The helical site on this PIN domain-containing protein mixes nonpolar side chains with amides, hydroxyls and charges of both signs. A binder must cover the nonpolar surface while leaving each polar group either a partner or access to water. The binder here is an 83-residue minibinder with four helices. All structures and outcomes below are computed, and none comes from an experiment.

Target sequence: MKLVLDASIILKLVRTENEEDQQIALDILKAFQDNKIDILLPNFWVFEIGNALVTRNVENFVTLYDFLLTVEFPTYTFKSGELISIGELAKEYKVSFYDASYHYLARLTSSTLVTADEKYFEKVKDIGNIRLLKDLELPD

Starting binder sequence: MTKEELIELEKKAFIELLYEAPPEDRKKVFKVYEDFRNDVTGADPSIPVEEAPKLMTDEELEKAVNKFVKRINKLVEKYRAAK

Co-folded model of the target and the binder:
């Protein structure tokens, strides 16, 4: 099983407040650590997560961000043509370039994008290669 | 253990703790990570945990990791027993 995680999933890994489906996000991390699944992220994920933690003014930024970096998720660097195609996808579905980048990576690599953003999912579910976190089933 | 093996051990142990802990304890869990981070980086916010092996002897790193893993194992055992 090959997964792409968007920022909504990655942020759940370090959320200290109680959130819906947070345990499912931790199940993903455990499965990745146990080599039961593969994860691939766009290379810019570190900037998006860093910005989100700063914008949310989290108490323990250094600790939380250092932990996420230490996980060492594999990353993908898009080529120029792929960046253009991401832009076309974003325009077609009226979603952000960042959201389209995660989804495009999932299609490119025959992976499944996992998201907790139900509004995004409803806009783009016809693209395929996407699953809501709450509906995800991990291998044994 | 090599420094690389020690870093993988600490990573695996912490992910296990994070996975096992109930939601109300997540702040405490990240405090456990913060204490480990401070032990191996000298509490310098500009030094990431992944750089710790360059700043420590093999013996210093092994001692810090063993202390951390021992603390984690006690908490994981407690959380598993409560389920």
């Amino acid at each position: 099983m090959k997964l792409v995680l968007d920022a909504s999933i990655i942020l759940k890994l370090v959320r200290t407040e109680n959130e819906e489906d947070q345990q499912i996000a931790l199940d993903i991390l455990k499965a990745f650590q146990d080599n039961k699944i593969d994860i691939l992220l766009p290379n810019f994920w570190v900037f998006e997560i860093g910005n989100a933690l700063v914008t949310r003014n989290v108490e323990n930024f250094v600790t939380l961000y250092d932990f996420l970096l230490t996980v060492e998720f594999p990353t993908y660097t898009f080529k120029s043509g792929e960046l253009i195609s991401i832009g076309e996808l974003a325009k077609e579905y009226k979603v952000s370039f960042y959201d389209a980048s995660y989804h495009y990576l999932a299609r490119l690599t025959s992976s499944t994008l996992v998201t907790a953003d139900e509004k995004y999912f409803e806009k783009v579910k016809d693209i395929g290669n996407i699953r809501l976190l709450k509906d995800l089933e991990l291998p044994d | 253990m090599t420094k690389e093996e020690l870093i993988e051990l600490e990573k695996k142990a912490f992910i296990e703790l994070l996975y096992e802990a109930p939601p109300e304890d997540r702040k405490k869990v990240f405090k456990v990570y913060e204490d480990f981070r401070n032990d191996v980086t000298g509490a310098d916010p500009s030094i990431p945990v992944e750089e710790a092996p360059k700043l420590m002897t093999d013996e210093e790193l092994e001692k810090a990791v063993n202390k951390f893993v021992k603390r984690i194992n006690k908490l994981v055992e407690k959380y598993r027993a409560a389920k």

Each round makes one or more replacements in the template, the best design so far, and is judged against it. Target residues are always marked as such; all others belong to the binder.

Round 1 tests p.Lys27Glu + p.Phe30Trp + p.Ala81Lys. In helix 2, Lys27 rests on target Thr16 and Phe30 on target Val14, Leu64 and Phe67; Ala81 in helix 4 has no lasting contact. Predicted affinity is essentially unchanged. Glu27 and Trp30 keep the old partners, Trp30 adds target Thr16, and Lys81 stays free. The nonpolar patch appears to accept a larger aromatic ring.

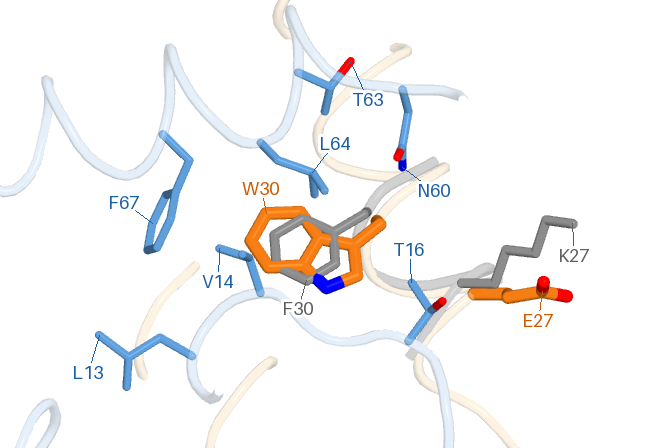
The p.Phe30Trp + p.Lys27Glu replacements near target Val14, Thr16, Leu64 and Phe67, with old side chains gray, new ones orange and target residues blue. Only one of the repeated predictions is pictured each time, with dashes for its possible hydrogen bonds; the text counts only contacts that most of the models share.

Round 2 applies p.Phe30Leu alone to the ring that covers target Val14, Leu64 and Phe67. The result is a predicted loss. Of those partners, leucine keeps only target Leu64, suggesting that this position needs the breadth of a ring as well as nonpolar character.

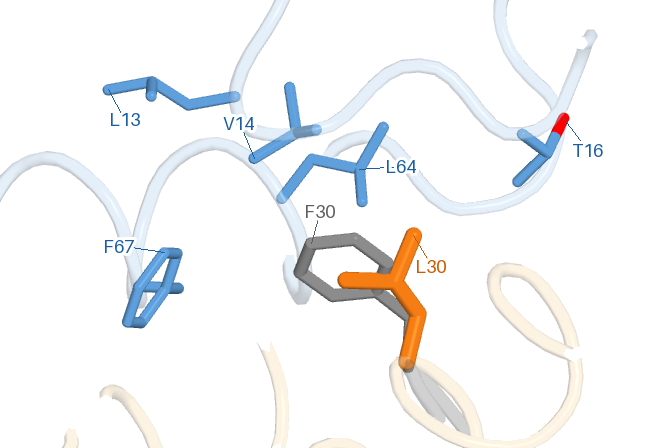
The p.Phe30Leu replacement beside target Val14, Leu64 and Phe67.

Round 3 introduces p.Ala21Pro in the loop between helices 1 and 2, where alanine has no stable target partner. Predicted affinity falls sharply. Proline has no partner either, while Leu18 loses target Leu26, Lys11 gains target Val71 and Phe30 gains target Thr16. These shifts hardly explain so large a loss, though proline's constrained backbone may distort the turn.

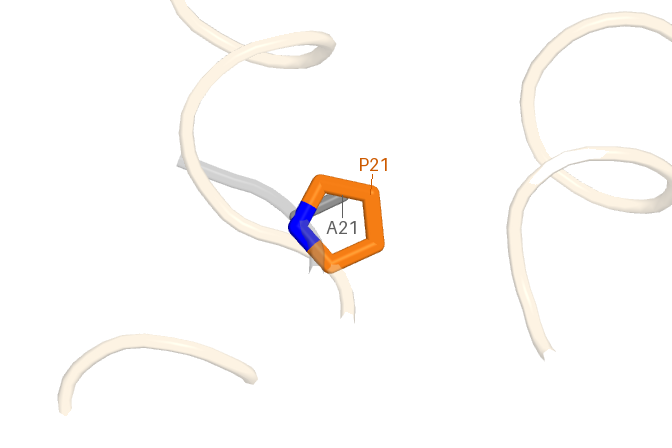
The p.Ala21Pro replacement, with no target residue close enough to draw.

Round 4 makes p.Pro45Tyr at a loop residue lying against target Val62. The variant comes out behind in the prediction. Tyrosine meets the same valine, so the contacts give no clear cause; the loop may depend on proline's rigidity.

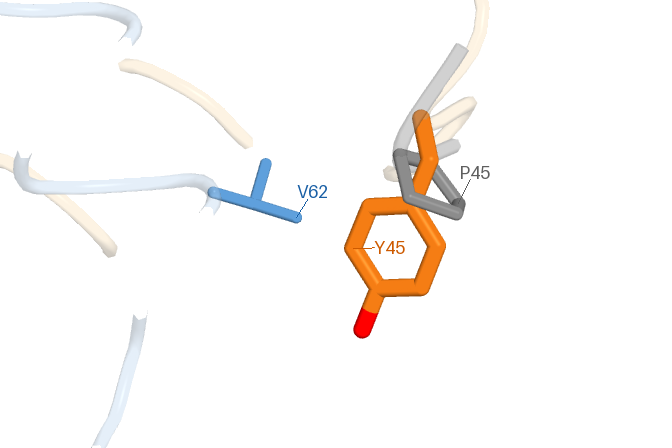
The p.Pro45Tyr replacement next to target Val62.

Round 5 tests p.Ile15Arg in helix 1, where isoleucine sits against target Leu29, Gln33 and Phe67. This replacement is expected to hurt. Arginine keeps target Gln33 and hydrogen-bonds to the backbone of target Thr70, but gives up both nonpolar partners, and the salt bridge from Glu16 to target Lys30 disappears. A long, charged side chain probably suits this partly nonpolar spot poorly.

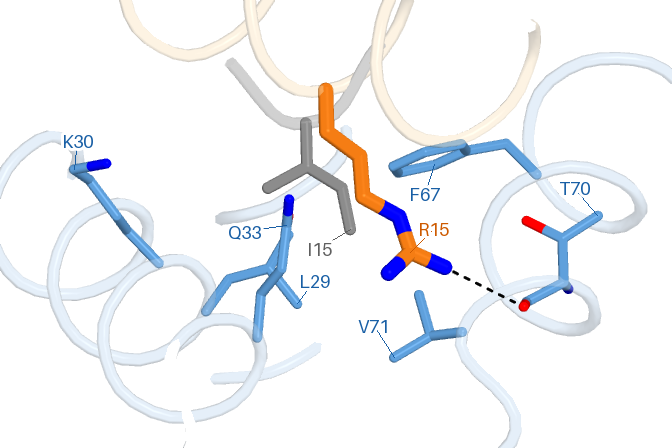
The p.Ile15Arg replacement among target Leu29, Gln33, Phe67 and Thr70.

Round 6 brings p.Glu50Leu to helix 3, where the glutamate lies near the like charge of target Glu72. Predicted affinity rises, and the variant becomes the template. Leucine settles against target Thr70 and Glu72, and Ile15 picks up target Lys30. The likely benefit is that charge repulsion gives way to packing against the carbon portions of polar side chains.

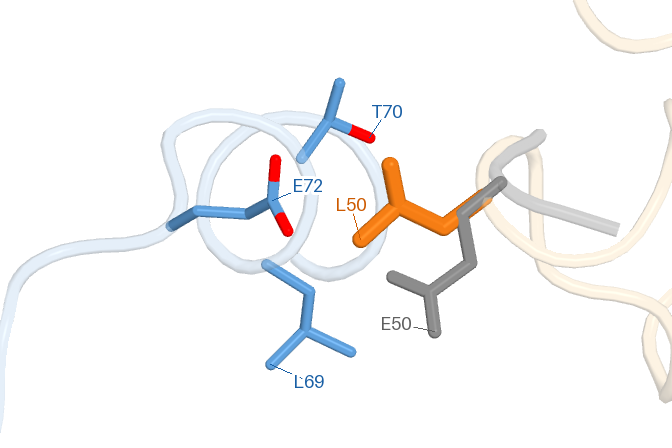
The p.Glu50Leu replacement near target Leu69, Thr70 and Glu72.

Round 7 combines p.Lys27Arg + p.Phe30Leu + p.Arg37Leu in helix 2. Lys27 touches target Thr16, Phe30 covers the nonpolar patch, and Arg37 lies on target Val62 and forms a salt bridge with target Asp66. A large predicted loss follows. Arg27 only grazes the target, Leu30 again holds just target Leu64, and Leu37 meets target Thr63 and Asp66 without pairing charges. Lys11 also loses its salt bridge to target Glu72. The missing bridges plausibly compound the known cost of Leu30.

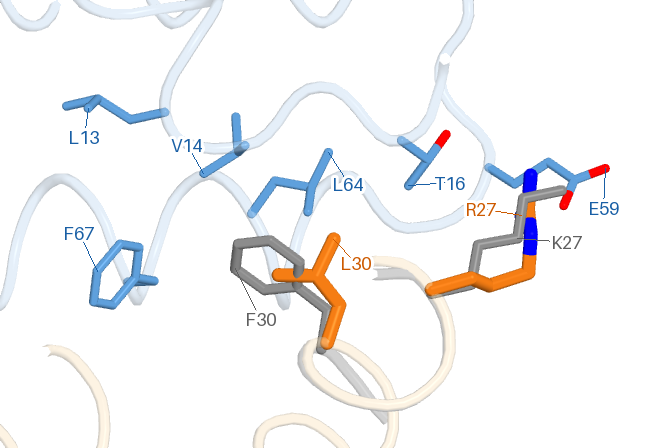
The p.Phe30Leu + p.Lys27Arg replacements with target Val14, Thr16, Glu59, Leu64 and Phe67.

Round 8 tests p.Arg26Ser + p.Phe30Tyr + p.Val49Ile. Arg26 in helix 2 touches target Thr16 and hydrogen-bonds to target Gln22, Phe30 occupies its patch, and Val49 in helix 3 makes a backbone hydrogen bond to target Asp66. Predicted affinity falls. Ser26 keeps only target Thr16, Tyr30 retains the ring contacts and bonds to the backbone of target Leu13, and Ile49 behaves like valine. Ile15 loses target Phe67. The shortened residue 26 or the burial of a hydroxyl could be responsible, but neither is isolated.

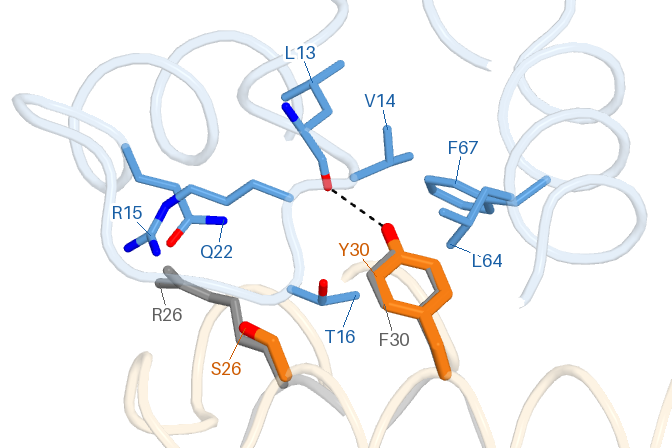
The p.Phe30Tyr + p.Arg26Ser replacements near target Leu13, Thr16, Gln22 and Phe67.

Round 9 introduces p.Lys12Arg + p.Pro23Ile + p.Lys27Arg across helices 1 and 2, at residues touching target Gln33, Asn18 and Thr16, respectively. The prediction stays level, and the template is retained. Arg12 adds a hydrogen bond to the backbone of target Gln33, Ile23 extends to target Glu17 and Gln22, and Arg27 keeps target Thr16. Arg26 loses its hydrogen bond to target Gln22, so the changes may offset one another.

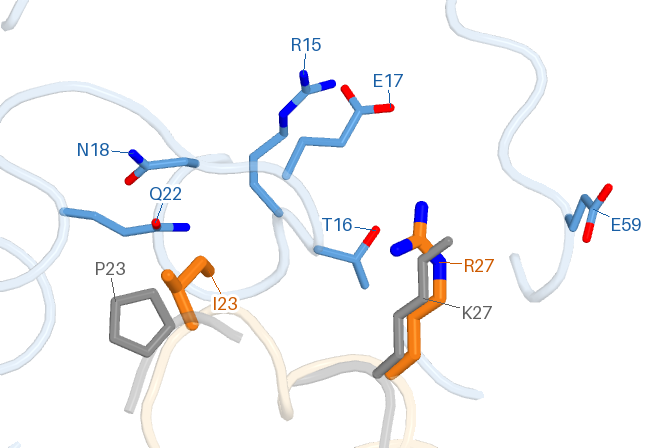
The p.Pro23Ile + p.Lys27Arg replacements beside target Thr16, Glu17, Asn18 and Gln22.

Round 10 makes p.Pro53Ala in helix 3, at a position without persistent target contact. Predicted affinity holds steady. Alanine likewise finds no partner, and although Lys11 loses its hydrogen bond to the backbone of target Thr70, this proline seems dispensable.

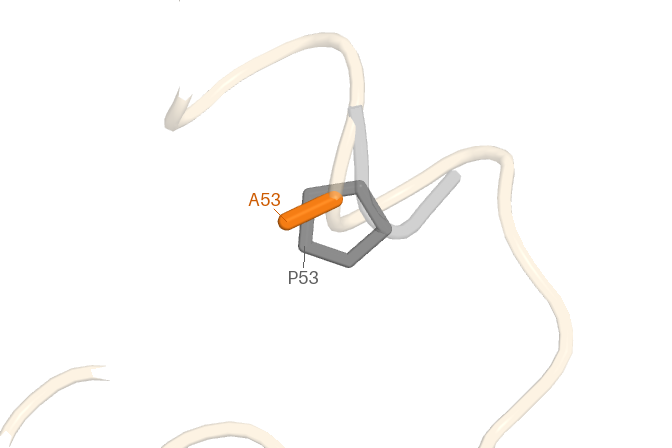
The p.Pro53Ala replacement, with no target residue within drawing range.

Round 11 tests p.Lys11Val in helix 1. The lysine lies along target Thr70 and Val71, bonds to the backbone of the former and pairs with target Glu72. The replacement is expected neither to help nor to hurt. Valine keeps the packing without either polar interaction, which suggests that those bonds do little more than repay the cost of displacing water.

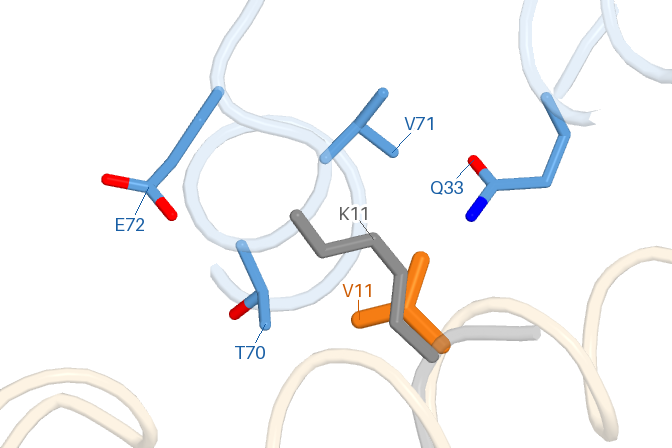
The p.Lys11Val replacement alongside target Thr70, Val71 and Glu72.

Round 12 combines p.Phe30Ala + p.Glu34Leu + p.Ile47Phe. Phe30 spans target Val14, Leu64 and Phe67, Glu34 one turn later meets target Thr63, and loop residue Ile47 brushes target Asp66. The design comes out far behind in the prediction. All three new side chains make only marginal contact, and Lys11 loses its polar bonds. Uncovering the nonpolar patch is the most plausible cause, though the other replacements may contribute.

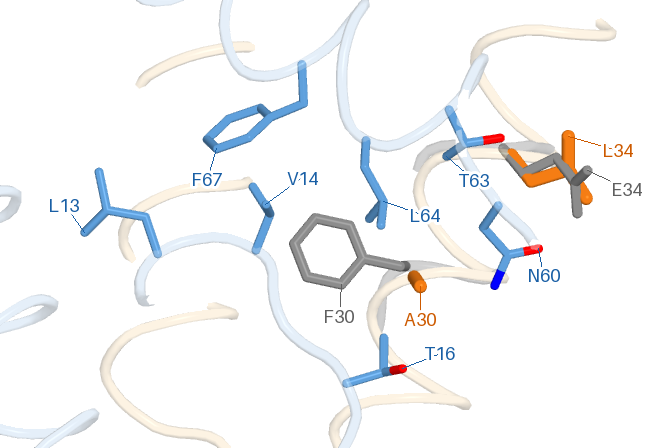
The p.Phe30Ala + p.Glu34Leu replacements facing target Val14, Thr63, Leu64 and Phe67.

Round 13 applies p.Lys11Arg + p.Val49Phe + p.Asn66Leu. Lys11 engages target Thr70, Val71 and Glu72, Val49 has its backbone bond to target Asp66, and the binder's Asn66 in helix 4 has no regular partner. The outcome is a predicted loss. Arg11 preserves the polar bonds and Leu66 remains unengaged. Phe49 touches target Asp66 and Thr70 but loses the backbone bond, and Pro45 leaves target Val62, so the bulky ring may displace this segment.

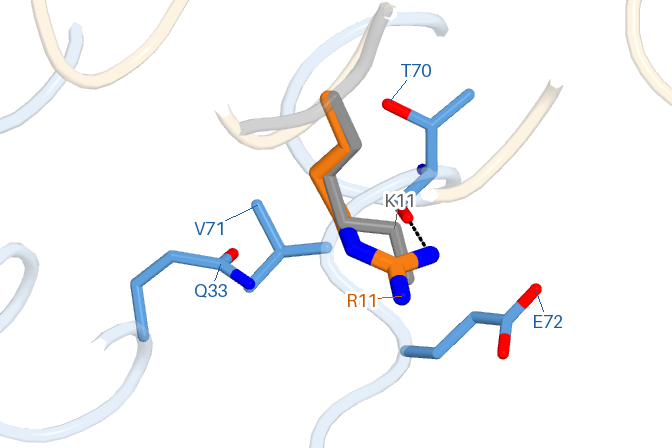
The p.Lys11Arg replacement near target Thr70, Val71 and Glu72.

Round 14 tests p.Pro23Ala early in helix 2, where proline leans on target Asn18. There is no appreciable predicted change. Alanine merely skims target Thr16, implying that the proline contact contributes little.

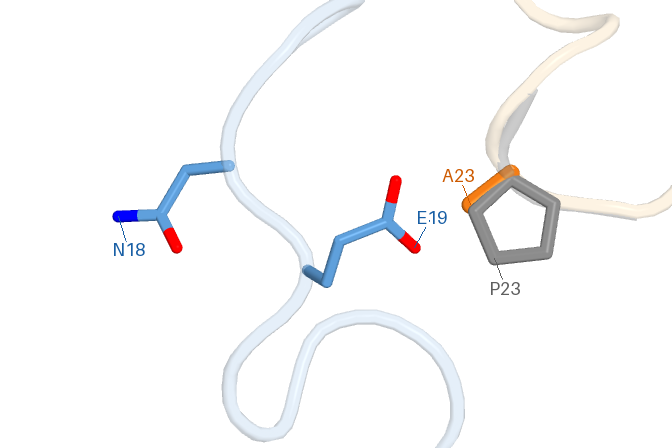
The p.Pro23Ala replacement with target Asn18 and Glu19.

Round 15 places p.Glu10Gln + p.Ile15Ser + p.Tyr19Glu in helix 1. Glu10 scarcely reaches target Thr70, Ile15 contacts target Leu29, Lys30, Gln33 and Phe67, and Tyr19 lies over target Asp27 and Lys30. The variant comes out about even in the prediction. Gln10 stays marginal, and Ser15 loses only target Phe67. Glu19 keeps the packing and makes a backbone hydrogen bond to target Gln23, despite the like charge of target Asp27. Tolerance of serine suggests that round 5 reflects arginine's bulk or charge more than a need for isoleucine.

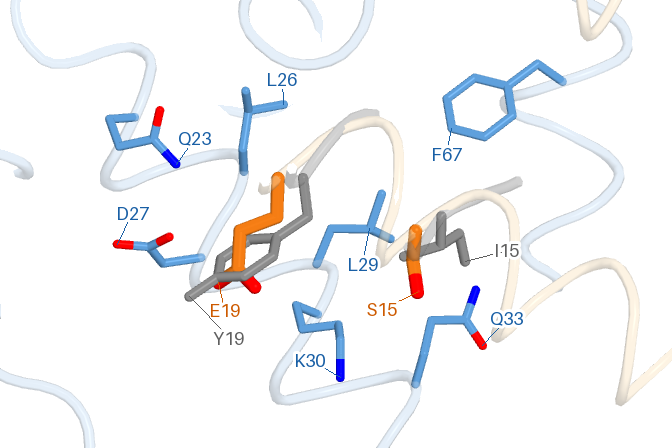
The p.Tyr19Glu + p.Ile15Ser replacements along target Gln23, Asp27, Leu29, Lys30 and Phe67.

Round 16 tests p.Lys11Val + p.Glu16Trp + p.Phe30Val. Lys11 and Glu16 form salt bridges from helix 1 to target Glu72 and Lys30, respectively, and Phe30 sits on its patch. Predicted affinity falls steeply. Val11 touches target Phe67 and Thr70, Trp16 rests on target Lys30 without a bridge, and Val30 reaches only target Thr16 and Leu64. Since Val11 alone is neutral, the loss probably stems from the missing ring, the broken Glu16 bridge or both.

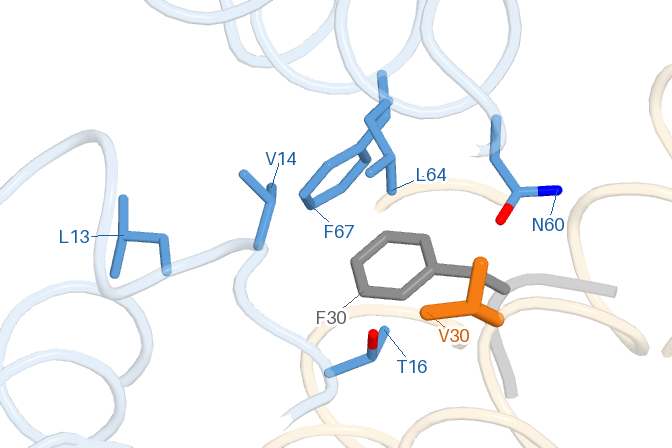
The p.Phe30Val replacement opposite target Val14, Thr16, Leu64 and Phe67.

Round 17 makes p.Lys27Tyr at the residue adjoining target Thr16. Predicted affinity stays about where it is. Tyrosine keeps that contact, as glutamate does in round 1, so the position appears largely indifferent to side-chain chemistry.

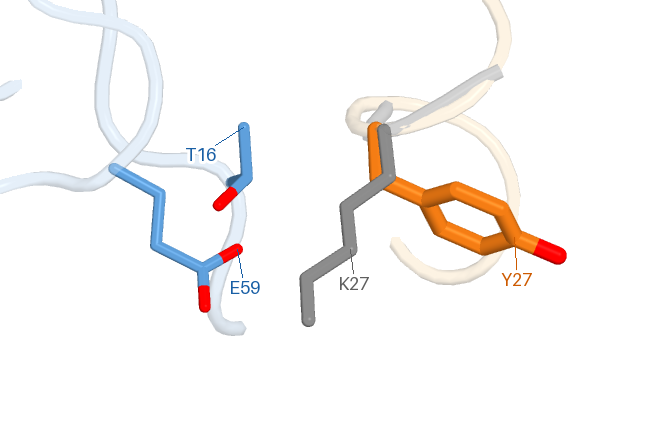
The p.Lys27Tyr replacement near target Thr16 and Glu59.

Round 18 combines p.Glu10Phe + p.Asp35Glu + p.Pro48Thr. Glu10 and loop residue Pro48 lightly touch target Thr70 and Asp66, respectively, while Asp35 in helix 2 has no consistent partner. The set gives a predicted gain and becomes the template. Phe10 and Glu35 make no stable contact, and Thr48 only grazes target Asp66 and Leu69. However, Tyr33 gains hydrogen bonds to the side chain and backbone of target Asp66, and Lys11 bonds to the backbone of target Val71. The benefit may come from better seating of these neighbors, and no single replacement can be credited.

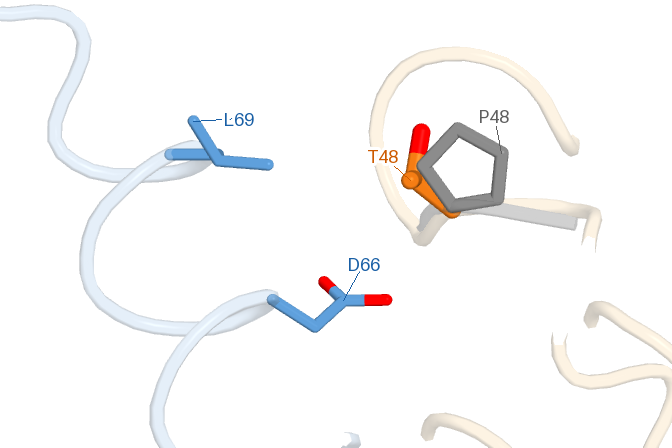
The p.Pro48Thr replacement beside target Asp66 and Leu69.

Round 19 tests p.Tyr19Phe + p.Arg26Leu + p.Thr48Ile. Tyr19 covers target Asp27 and Lys30, Arg26 hydrogen-bonds to target Gln22, and Thr48 skirts target Asp66 and Leu69. The prediction shows neither gain nor loss, and the template stands. Phe19 keeps its packing and adds a backbone bond to target Gln23, Leu26 trades target Gln22 for target Thr16, and Ile48 sits more firmly on its partners. Tyr33 loses its bond to the backbone of target Asp66, so new contacts may simply balance lost ones.

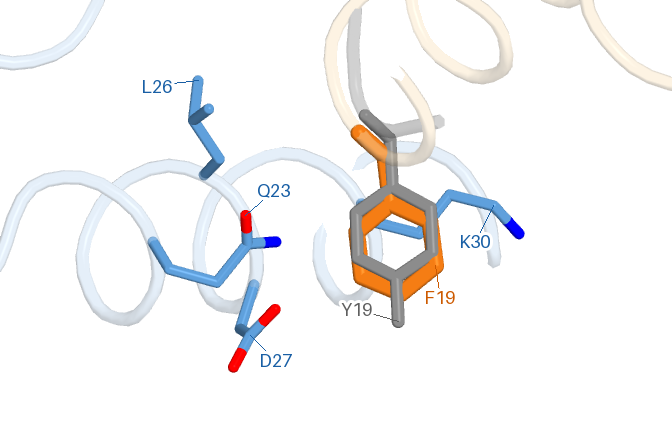
The p.Tyr19Phe replacement near target Gln23, Leu26, Asp27 and Lys30.

The best design is the template from round 18, which carries p.Glu10Phe + p.Asp35Glu + p.Pro48Thr + p.Glu50Leu. It comes out far ahead of the starting binder in the prediction, and its interface is modelled with confidence.

Final binder sequence: MTKEELIELFKKAFIELLYEAPPEDRKKVFKVYEEFRNDVTGADPSITVLEAPKLMTDEELEKAVNKFVKRINKLVEKYRAAK

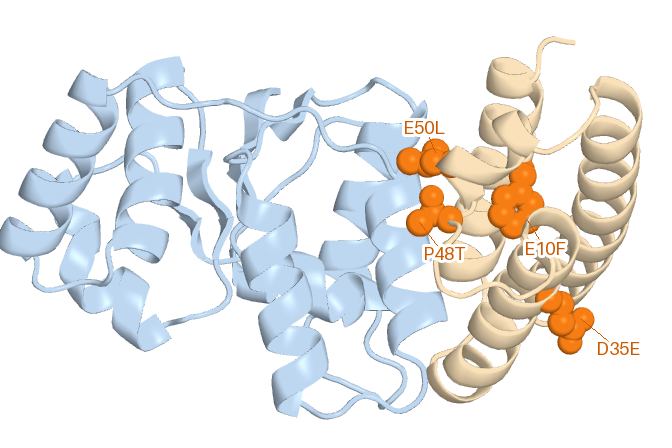
The whole final complex, with the target pale blue, the binder pale orange and side chains that differ from the start as orange spheres.

Against this target, the predictions favor a broad aromatic side chain at binder position 30, covering target Val14, Leu64 and Phe67. Phenylalanine serves and tryptophan appears tolerated, whereas every design with a smaller residue there falls behind, as does the combination containing tyrosine. Phe14, Ile15, Leu18 and Tyr33 complete the packing around target Phe67. At position 50, the predictions prefer leucine to an acid facing target Glu72. They also favor Phe10, Glu35 and Thr48 as a set, and are consistent with keeping Tyr33, Arg37 and the Val49 backbone bonded to target Asp66, and Glu16 paired with target Lys30, although none of these bonds is tested alone.

Proline at position 21, tyrosine in place of Pro45 and arginine at position 15 are each expected to hurt, and phenylalanine at position 49 is suspect. Positions 11, 23, 27 and 53 each accept a quite different side chain with little change in predicted affinity, making them the likeliest places to vary the binder without cost.